Interviewer: The target is the HTH-type transcriptional regulator LrpC: MDVTDYRIIEILQKDGRISMKDLGKIVGLTSPAVSERVKRLEESGVIEGYKAIVNPDALGRVIKAFIHIALPSDKYELFLETARKDPRIVECHHITGDDCSLLKVIVKDMYELENVIDSIKSIGTTKTSVILSTPIQTKSIL

The starting minibinder is: MSEEEEREAEAAADRERRSLNLQLLLLVQRALRAESVEERQAAYDEMVEKRAEIERRGAANPRIGLSPPVLSFDPATNFLTVEIEVKPR

Predicted structure:
Amino acid sequence: MDVTDYRIIEILQKDGRISMKDLGKIVGLTSPAVSERVKRLEESGVIEGYKAIVNPDALGRVIKAFIHIALPSDKYELFLETARKDPRIVECHHITGDDCSLLKVIVKDMYELENVIDSIKSIGTTKTSVILSTPIQTKSIL
Amino acid sequence: MSEEEEREAEAAADRERRSLNLQLLLLVQRALRAESVEERQAAYDEMVEKRAEIERRGAANPRIGLSPPVLSFDPATNFLTVEIEVKPR
């Protein structure tokens, strides 16, 4: 990857809907030339895709929490399948430590949060922390 | 004890655990929505009372499986810590 490729990636992280014409003007390339670079970055997997960023508060999902769960290794696959099916669980990470998984949940109220905790408590010990605020949400990685 | 009595005892403990946990979470929600340090302190003080209740009930009935929460509040910084632990039965 050269300097121009890095500039393209930085711009696309800020505006994924920018036209190839406008992107080309910024980086000093014709539309076909910048389009070819973007296509190569997509095909190589440097750019994994494009997604809308949604504000959960605007959808009424105003409660956010992290849940750590420590569970026996023989229950991990069942737990993971359960987590995949639950739309309230938006991230699941297997982290170093006491066979721990870290979940991020986004729900509408505390009744729903309690229900998530209850739905997984038989599998392992849970520790729940409610997110007070998110002062830094997502930043460009360049 | 019959299988039916065991199931009923477990169901009752489940209902009590869920009720206590929900009551604590609603106090956390009150602290999140607080518009002043005084309001957050008041919610926190009730969480401390709820922790004592959770401790008493868990000692009386281990089937509940709800540990006393980890709590702290610093009114000078407005930092609140609430960690809720639920153990499998």
């Amino acid at each position: 990857m050269d300097v121009t490729d890095y500039r393209i990636i930085e711009i696309l992280q800020k505006d994924g809907r920018i036209s190839m014409k406008d992107l080309g003007k910024i980086v000093g390339l014709t539309s076909p030339a910048v389009s070819e670079r973007v296509k190569r970055l997509e095909e190589s997997g440097v750019i994994e895709g494009y997604k809308a960023i949604v504000n959960p508060d605007a959808l009424g999902r105003v409660i956010k929490a992290f849940i750590h769960i420590a569970l026996p290794s023989d229950k991990y696959e069942l737990f993971l399948e359960t987590a995949r099916k639950d739309p309230r669980i938006v991230e699941c990470h297997h982290i170093t430590g006491d066979d721990c998984s870290l979940l991020k949940v986004i729900v509408k109220d505390m009744y729903e949060l309690e229900n998530v905790i209850d739905s997984i408590k038989s599998i392992g010990t849970t520790k729940t922390s409610v997110i007070l605020s998110t002062p830094i949400q997502t930043k460009s990685i360049l | 004890m019959s299988e039916e009595e065991e199931r009923e005892a477990e169901a009752a403990a489940d209902r009590e655990r869920r009720s206590l946990n929900l009551q604590l979470l609603l106090l956390v929600q009150r602290a999140l929505r607080a518009e002043s340090v005084e309001e957050r302190q008041a919610a926190y003080d009730e969480m401390v009372e709820k922790r004592a209740e959770i401790e008493r009930r868990g000692a009386a009935n281990p089937r509940i499986g709800l540990s006393p929460p980890v709590l702290s509040f610093d009114p000078a910084t407005n930092f609140l810590t609430v960690e809720i632990e639920v153990k499998p039965r």

Designer: The structures and binding effects here, however plausible, are computed rather than measured.

Interviewer: Binder I84, in the second strand, shares a backbone hydrogen bond with target T128. Is binding impaired by I84R?

Designer: Yes, predicted binding is severely impaired. The binder no longer takes up a reliable position on the target. Arginine can make the same backbone bond, so the trouble probably lies in fitting its long, charged side chain beside the paired strands.

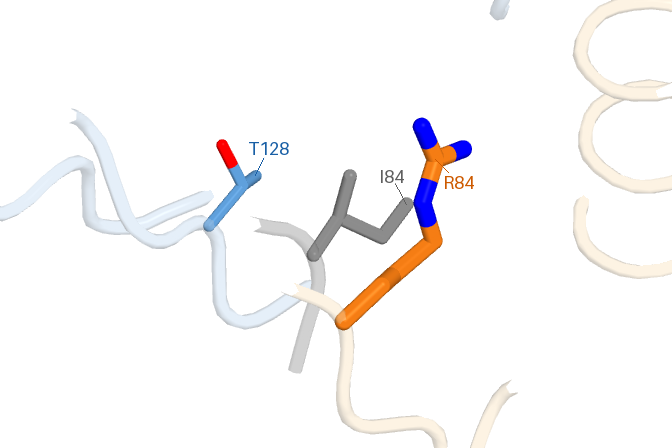
I84R near target T128, with the old side chain in gray, the new one in orange and target residues in blue. Only one of the repeated predictions is pictured each time, with dashes for its possible hydrogen bonds; the description keeps to bonds found in a majority of the models.

Interviewer: Binder D14, in the first helix, just grazes target K121. Give me a call on D14A: keep, cut, or indifferent?

Designer: Cut; predicted binding worsens. Alanine makes no lasting contact with the target. The aspartate may help by offsetting positive charge where binder R17 comes close to target K121.

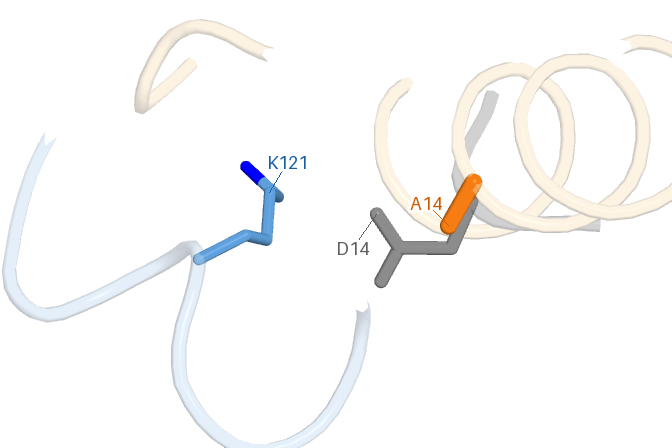
D14A, shown with target K121.

Interviewer: Binder E85, in the second strand, rests against target T125 and K127. Is E85L an upgrade over the reference, our best so far and still the starting design?

Designer: No, it's predicted to be a sideways move. Leucine keeps the contact with target K127 and loses the one with T125, which suggests that a negative charge is dispensable here. Binder E85 stays.

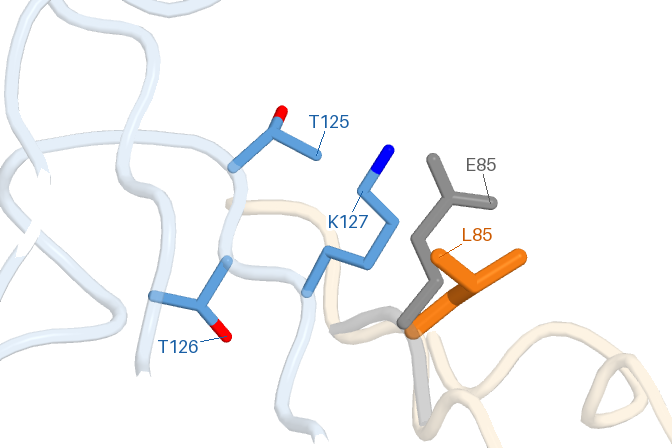
E85L beside target T125, T126 and K127.

Interviewer: Back to binder I84 and its backbone bond to target T128. What is the net effect on binding of I84Y?

Designer: No net effect is predicted, so isoleucine stays. Tyrosine preserves the backbone bond and also leans against target T128. There seems to be room for a large neutral side chain, so size alone is unlikely to explain the arginine result.

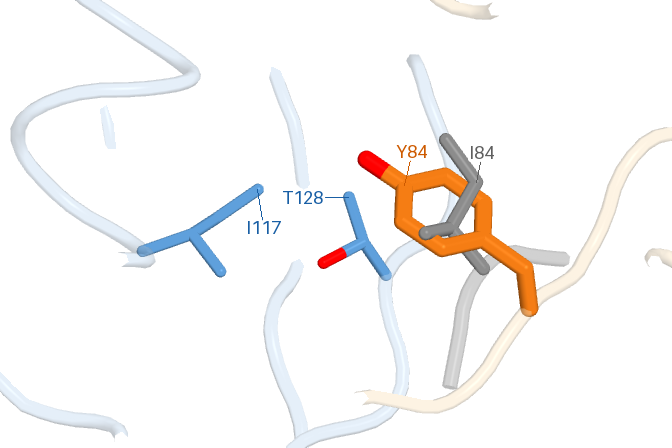
I84Y with target I117 and T128.

Interviewer: I84K puts lysine at that same position opposite target T128. Pick the word for its binding: stronger or weaker?

Designer: Much weaker, as modelled, with no dependable bound arrangement. Both positive replacements fare badly while tyrosine is tolerated, so I infer that this site resists burying a positive charge.

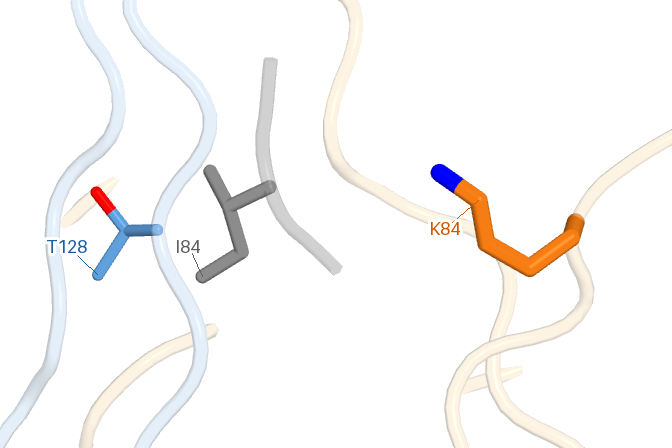
I84K laid onto the reference's pose, with target T128.

Interviewer: Binder L26, in the first helix, lightly brushes target M110 and Y111. Does L26V leave binding intact?

Designer: No, it greatly impairs predicted binding. Valine retains only a faint touch on target M110. That small change in contacts hardly explains so large a loss, though valine's branching next to the backbone may suit the helix less well.

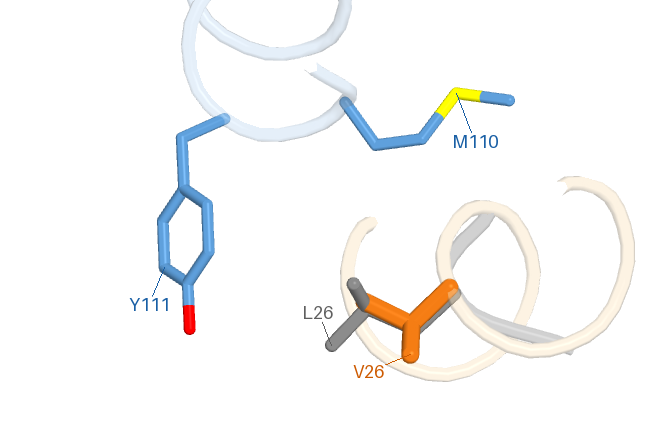
L26V near target M110 and Y111.

Interviewer: L26W replaces the same leucine at the edge of target M110 and Y111. Is binding impaired?

Designer: Yes, impaired in the prediction, though less than with valine. Tryptophan still only skims both target residues, so its bulk buys no closer contact. Leucine's shape appears to fit better than either the smaller or the larger side chain.

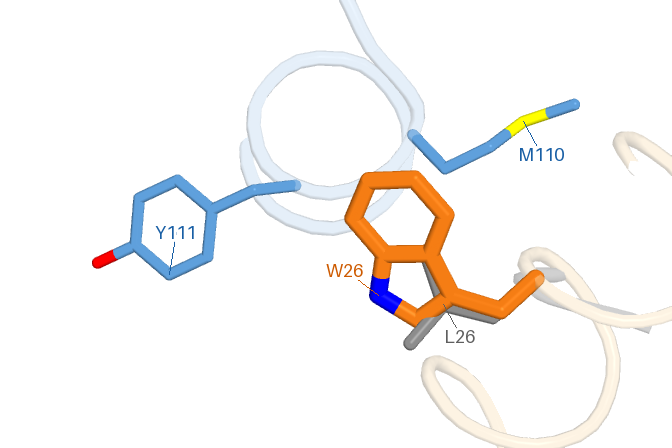
L26W near target M110 and Y111.

Interviewer: Binder V82, in the second strand, has only glancing contact with target T128 and S129. Your call on V82Y: keep, cut, or indifferent?

Designer: Cut; computed binding worsens. Tyrosine does settle against target V130, so the contacts alone don't account for the loss. Making room for the ring may disturb the fit nearby.

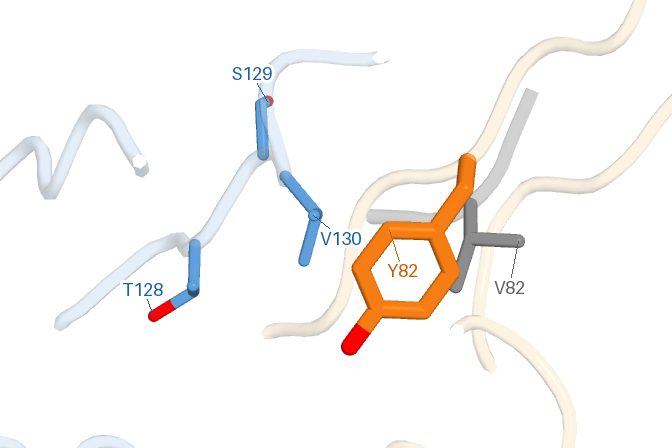
V82Y with target T128, S129 and V130.

Interviewer: Binder P88, in the loop at the chain's end, lies against target S122, G124 and T125. Is P88E an upgrade over the reference?

Designer: No, it's a predicted downgrade. Glutamate keeps the contact with target G124, forms a salt bridge with K75 and makes a backbone hydrogen bond to T125, while the packing against S122 goes. Perhaps those new bonds don't repay the cost of restraining a flexible, charged side chain and drawing it partly out of water.

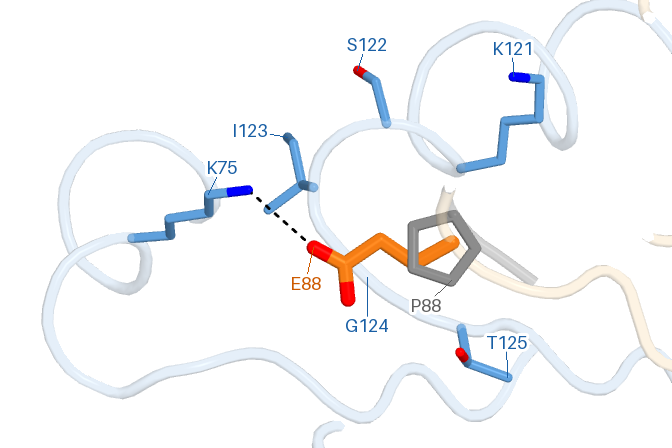
P88E among target K75, S122, G124 and T125.

Interviewer: Binder L22, in the first helix, nestles against target M110, Y111 and E114. What is the net effect of altering the reference with L22A?

Designer: A large net loss in predicted binding, and the binder's placement becomes uncertain. Alanine is probably too short to cover the methionine and tyrosine on the target's helix, which points to this leucine as a hydrophobic anchor.

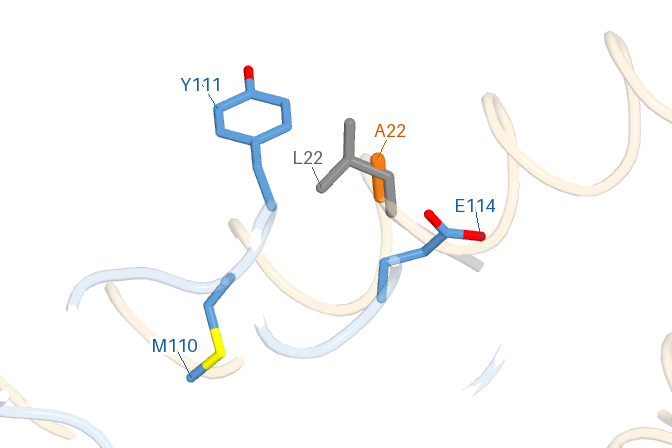
L22A with target M110, Y111 and E114.

Interviewer: Return to binder P88, against target S122, G124 and T125. Which word fits binding with P88A: stronger or weaker?

Designer: Stronger, by prediction, and this design becomes the reference. Alanine touches target G124 and makes a backbone hydrogen bond to T125. Unlike proline, it has a backbone NH to donate. Glutamate gains that bond too, so alanine's advantage may be getting it without the burden of a long, charged side chain.

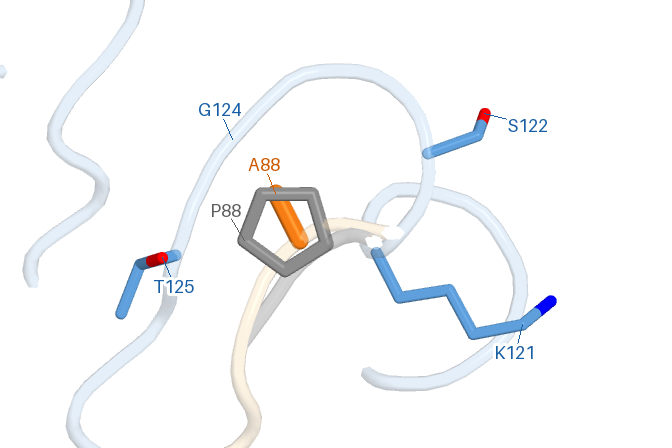
P88A beside target K121, S122, G124 and T125.

Interviewer: Binder R18, in the first helix, lies along target E114 and D118 and forms salt bridges with both. Does R18A leave binding intact?

Designer: No, modelled binding falls sharply, and no convincing complex emerges. Alanine has neither the reach nor the charge to engage those acidic residues. The arginine likely helps hold the binder's helix in register with the target's.

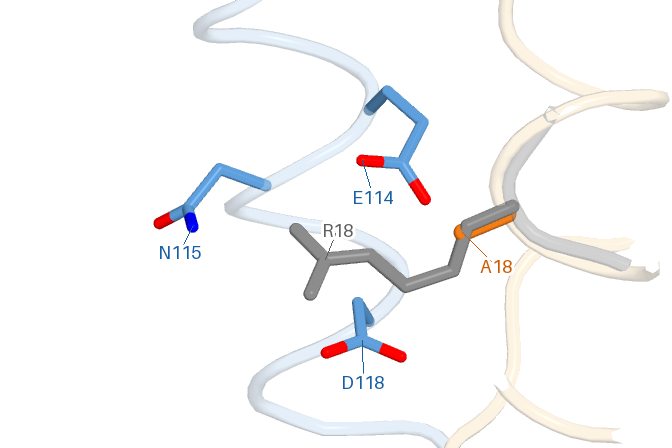
R18A laid onto the reference's pose, with target E114, N115 and D118.

Interviewer: Binder Q29, farther along the first helix, sits against target M110. Is binding impaired by Q29E?

Designer: Not at all; it's predicted to be enhanced, so Q29E joins P88A in the reference. Glutamate sits against target M110 as well, with no new salt bridge, so the contacts leave the gain unexplained. The two side chains have nearly the same shape, making a broader effect of charge plausible.

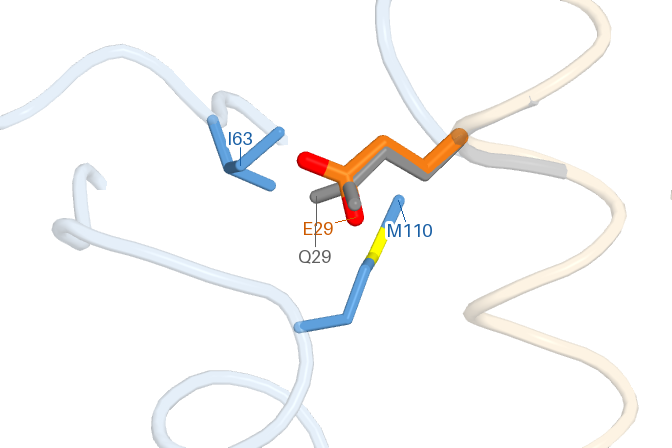
Q29E with target I63 and M110.

Interviewer: In this reference, binder N21 in the first helix only brushes target E114 and I117. Give me a call on N21T: keep, cut, or indifferent?

Designer: Keep; predicted binding improves, and the reference now carries N21T too. Threonine makes firmer contact with target E114. Its compact, less polar side chain may fit more comfortably between the helices.

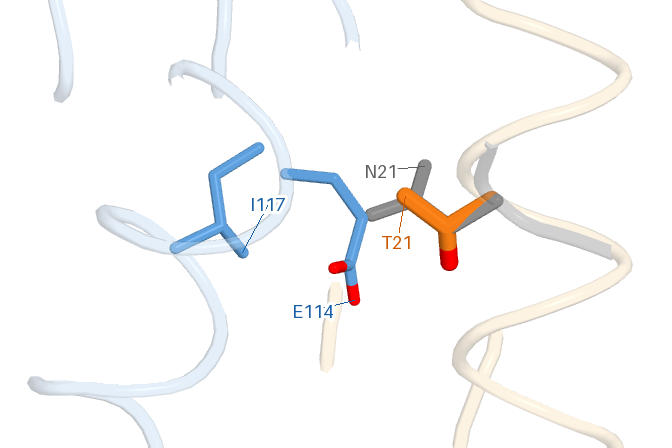
N21T near target E114 and I117.

Interviewer: Binder L25, on the same helix face, presses against target M110, L113 and E114. Is L25V an upgrade over the reference?

Designer: No, it's computed to be a downgrade. Valine reaches only target M110, and binder L22 loses its own contact with that methionine. Leucine's length seems to matter both for reaching across this patch and for keeping its neighbor seated.

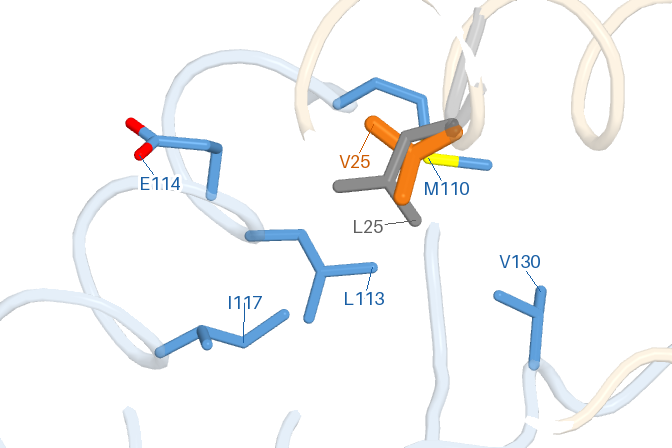
L25V among target M110, L113, E114, I117 and V130.

Interviewer: Binder G65 sits in a loop with no persistent target contact. What is the net effect of G65N?

Designer: No net effect on expected binding, so glycine stays. Asparagine doesn't engage the target either, presumably because this position is too far from the interface.

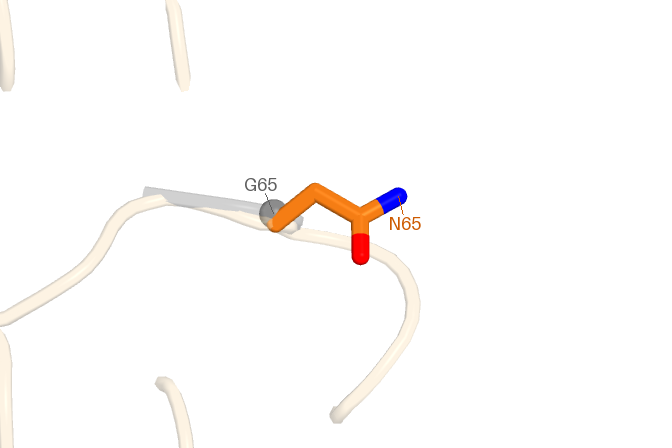
G65N, with no target residue close enough to draw.

Interviewer: Binder E29 rests against target M110. Pick the word for binding with E29D: stronger or weaker?

Designer: Neither; the prediction is about equal, and glutamate stays. Aspartate maintains the contact with target M110 despite being shorter. That fits the idea that negative charge matters more here than exact length.

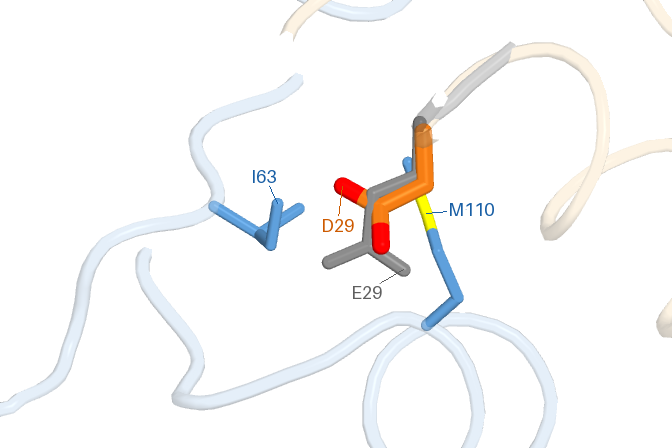
E29D with target I63 and M110.

Interviewer: Which design comes out best overall?

Designer: N21T+Q29E+P88A, which is predicted to bind far better than the start and has a confidently modelled interface. Its sequence is: MSEEEEREAEAAADRERRSLTLQLLLLVERALRAESVEERQAAYDEMVEKRAEIERRGAANPRIGLSPPVLSFDPATNFLTVEIEVKAR

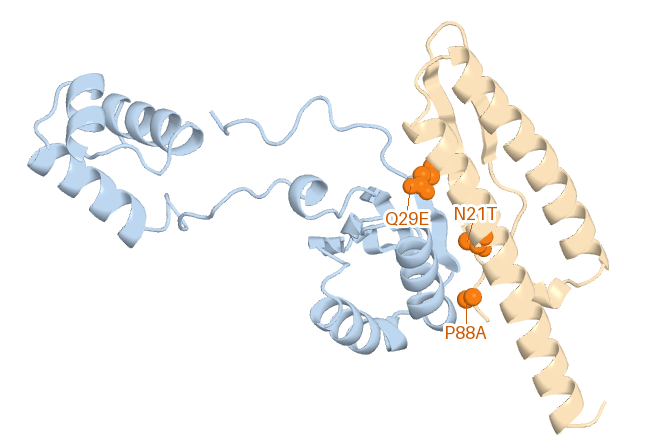
The final complex, with the target in pale blue, the binder in pale orange and the side chains of N21T+Q29E+P88A as orange spheres.

Interviewer: What does this target want from a binder?

Designer: The predictions favor a helix and a strand working together. On the binder's helix, they favor leucines at 22 and 25 to cover the patch around target M110, another at 26 on its edge, and arginine at 18 to pair with target E114 and D118. Threonine is preferred to asparagine at binder position 21, and acidic side chains suit 14 and 29. Binder R17 also pairs with target D118, binder V28 meets target M110 and V130, and binder L32 and L80 cover target L132, though no replacement tests their importance.

Along the strand, the modelled backbone bonds join binder I84 and V86 to target T128 and T126. Binder position 84 accepts a neutral, largely hydrophobic side chain, either isoleucine or tyrosine, while 85 takes glutamate or leucine. Just beyond, the predictions favor a small alanine at 88, with its backbone free to bond to target T125.

They disfavor positive charge at binder position 84, glutamate at 88, bulky rings at 26 and 82, and shorter side chains at 14, 18, 22, 25 and 26. An added contact doesn't guarantee better predicted binding, and a residue that scarcely meets the target can still be worth preserving.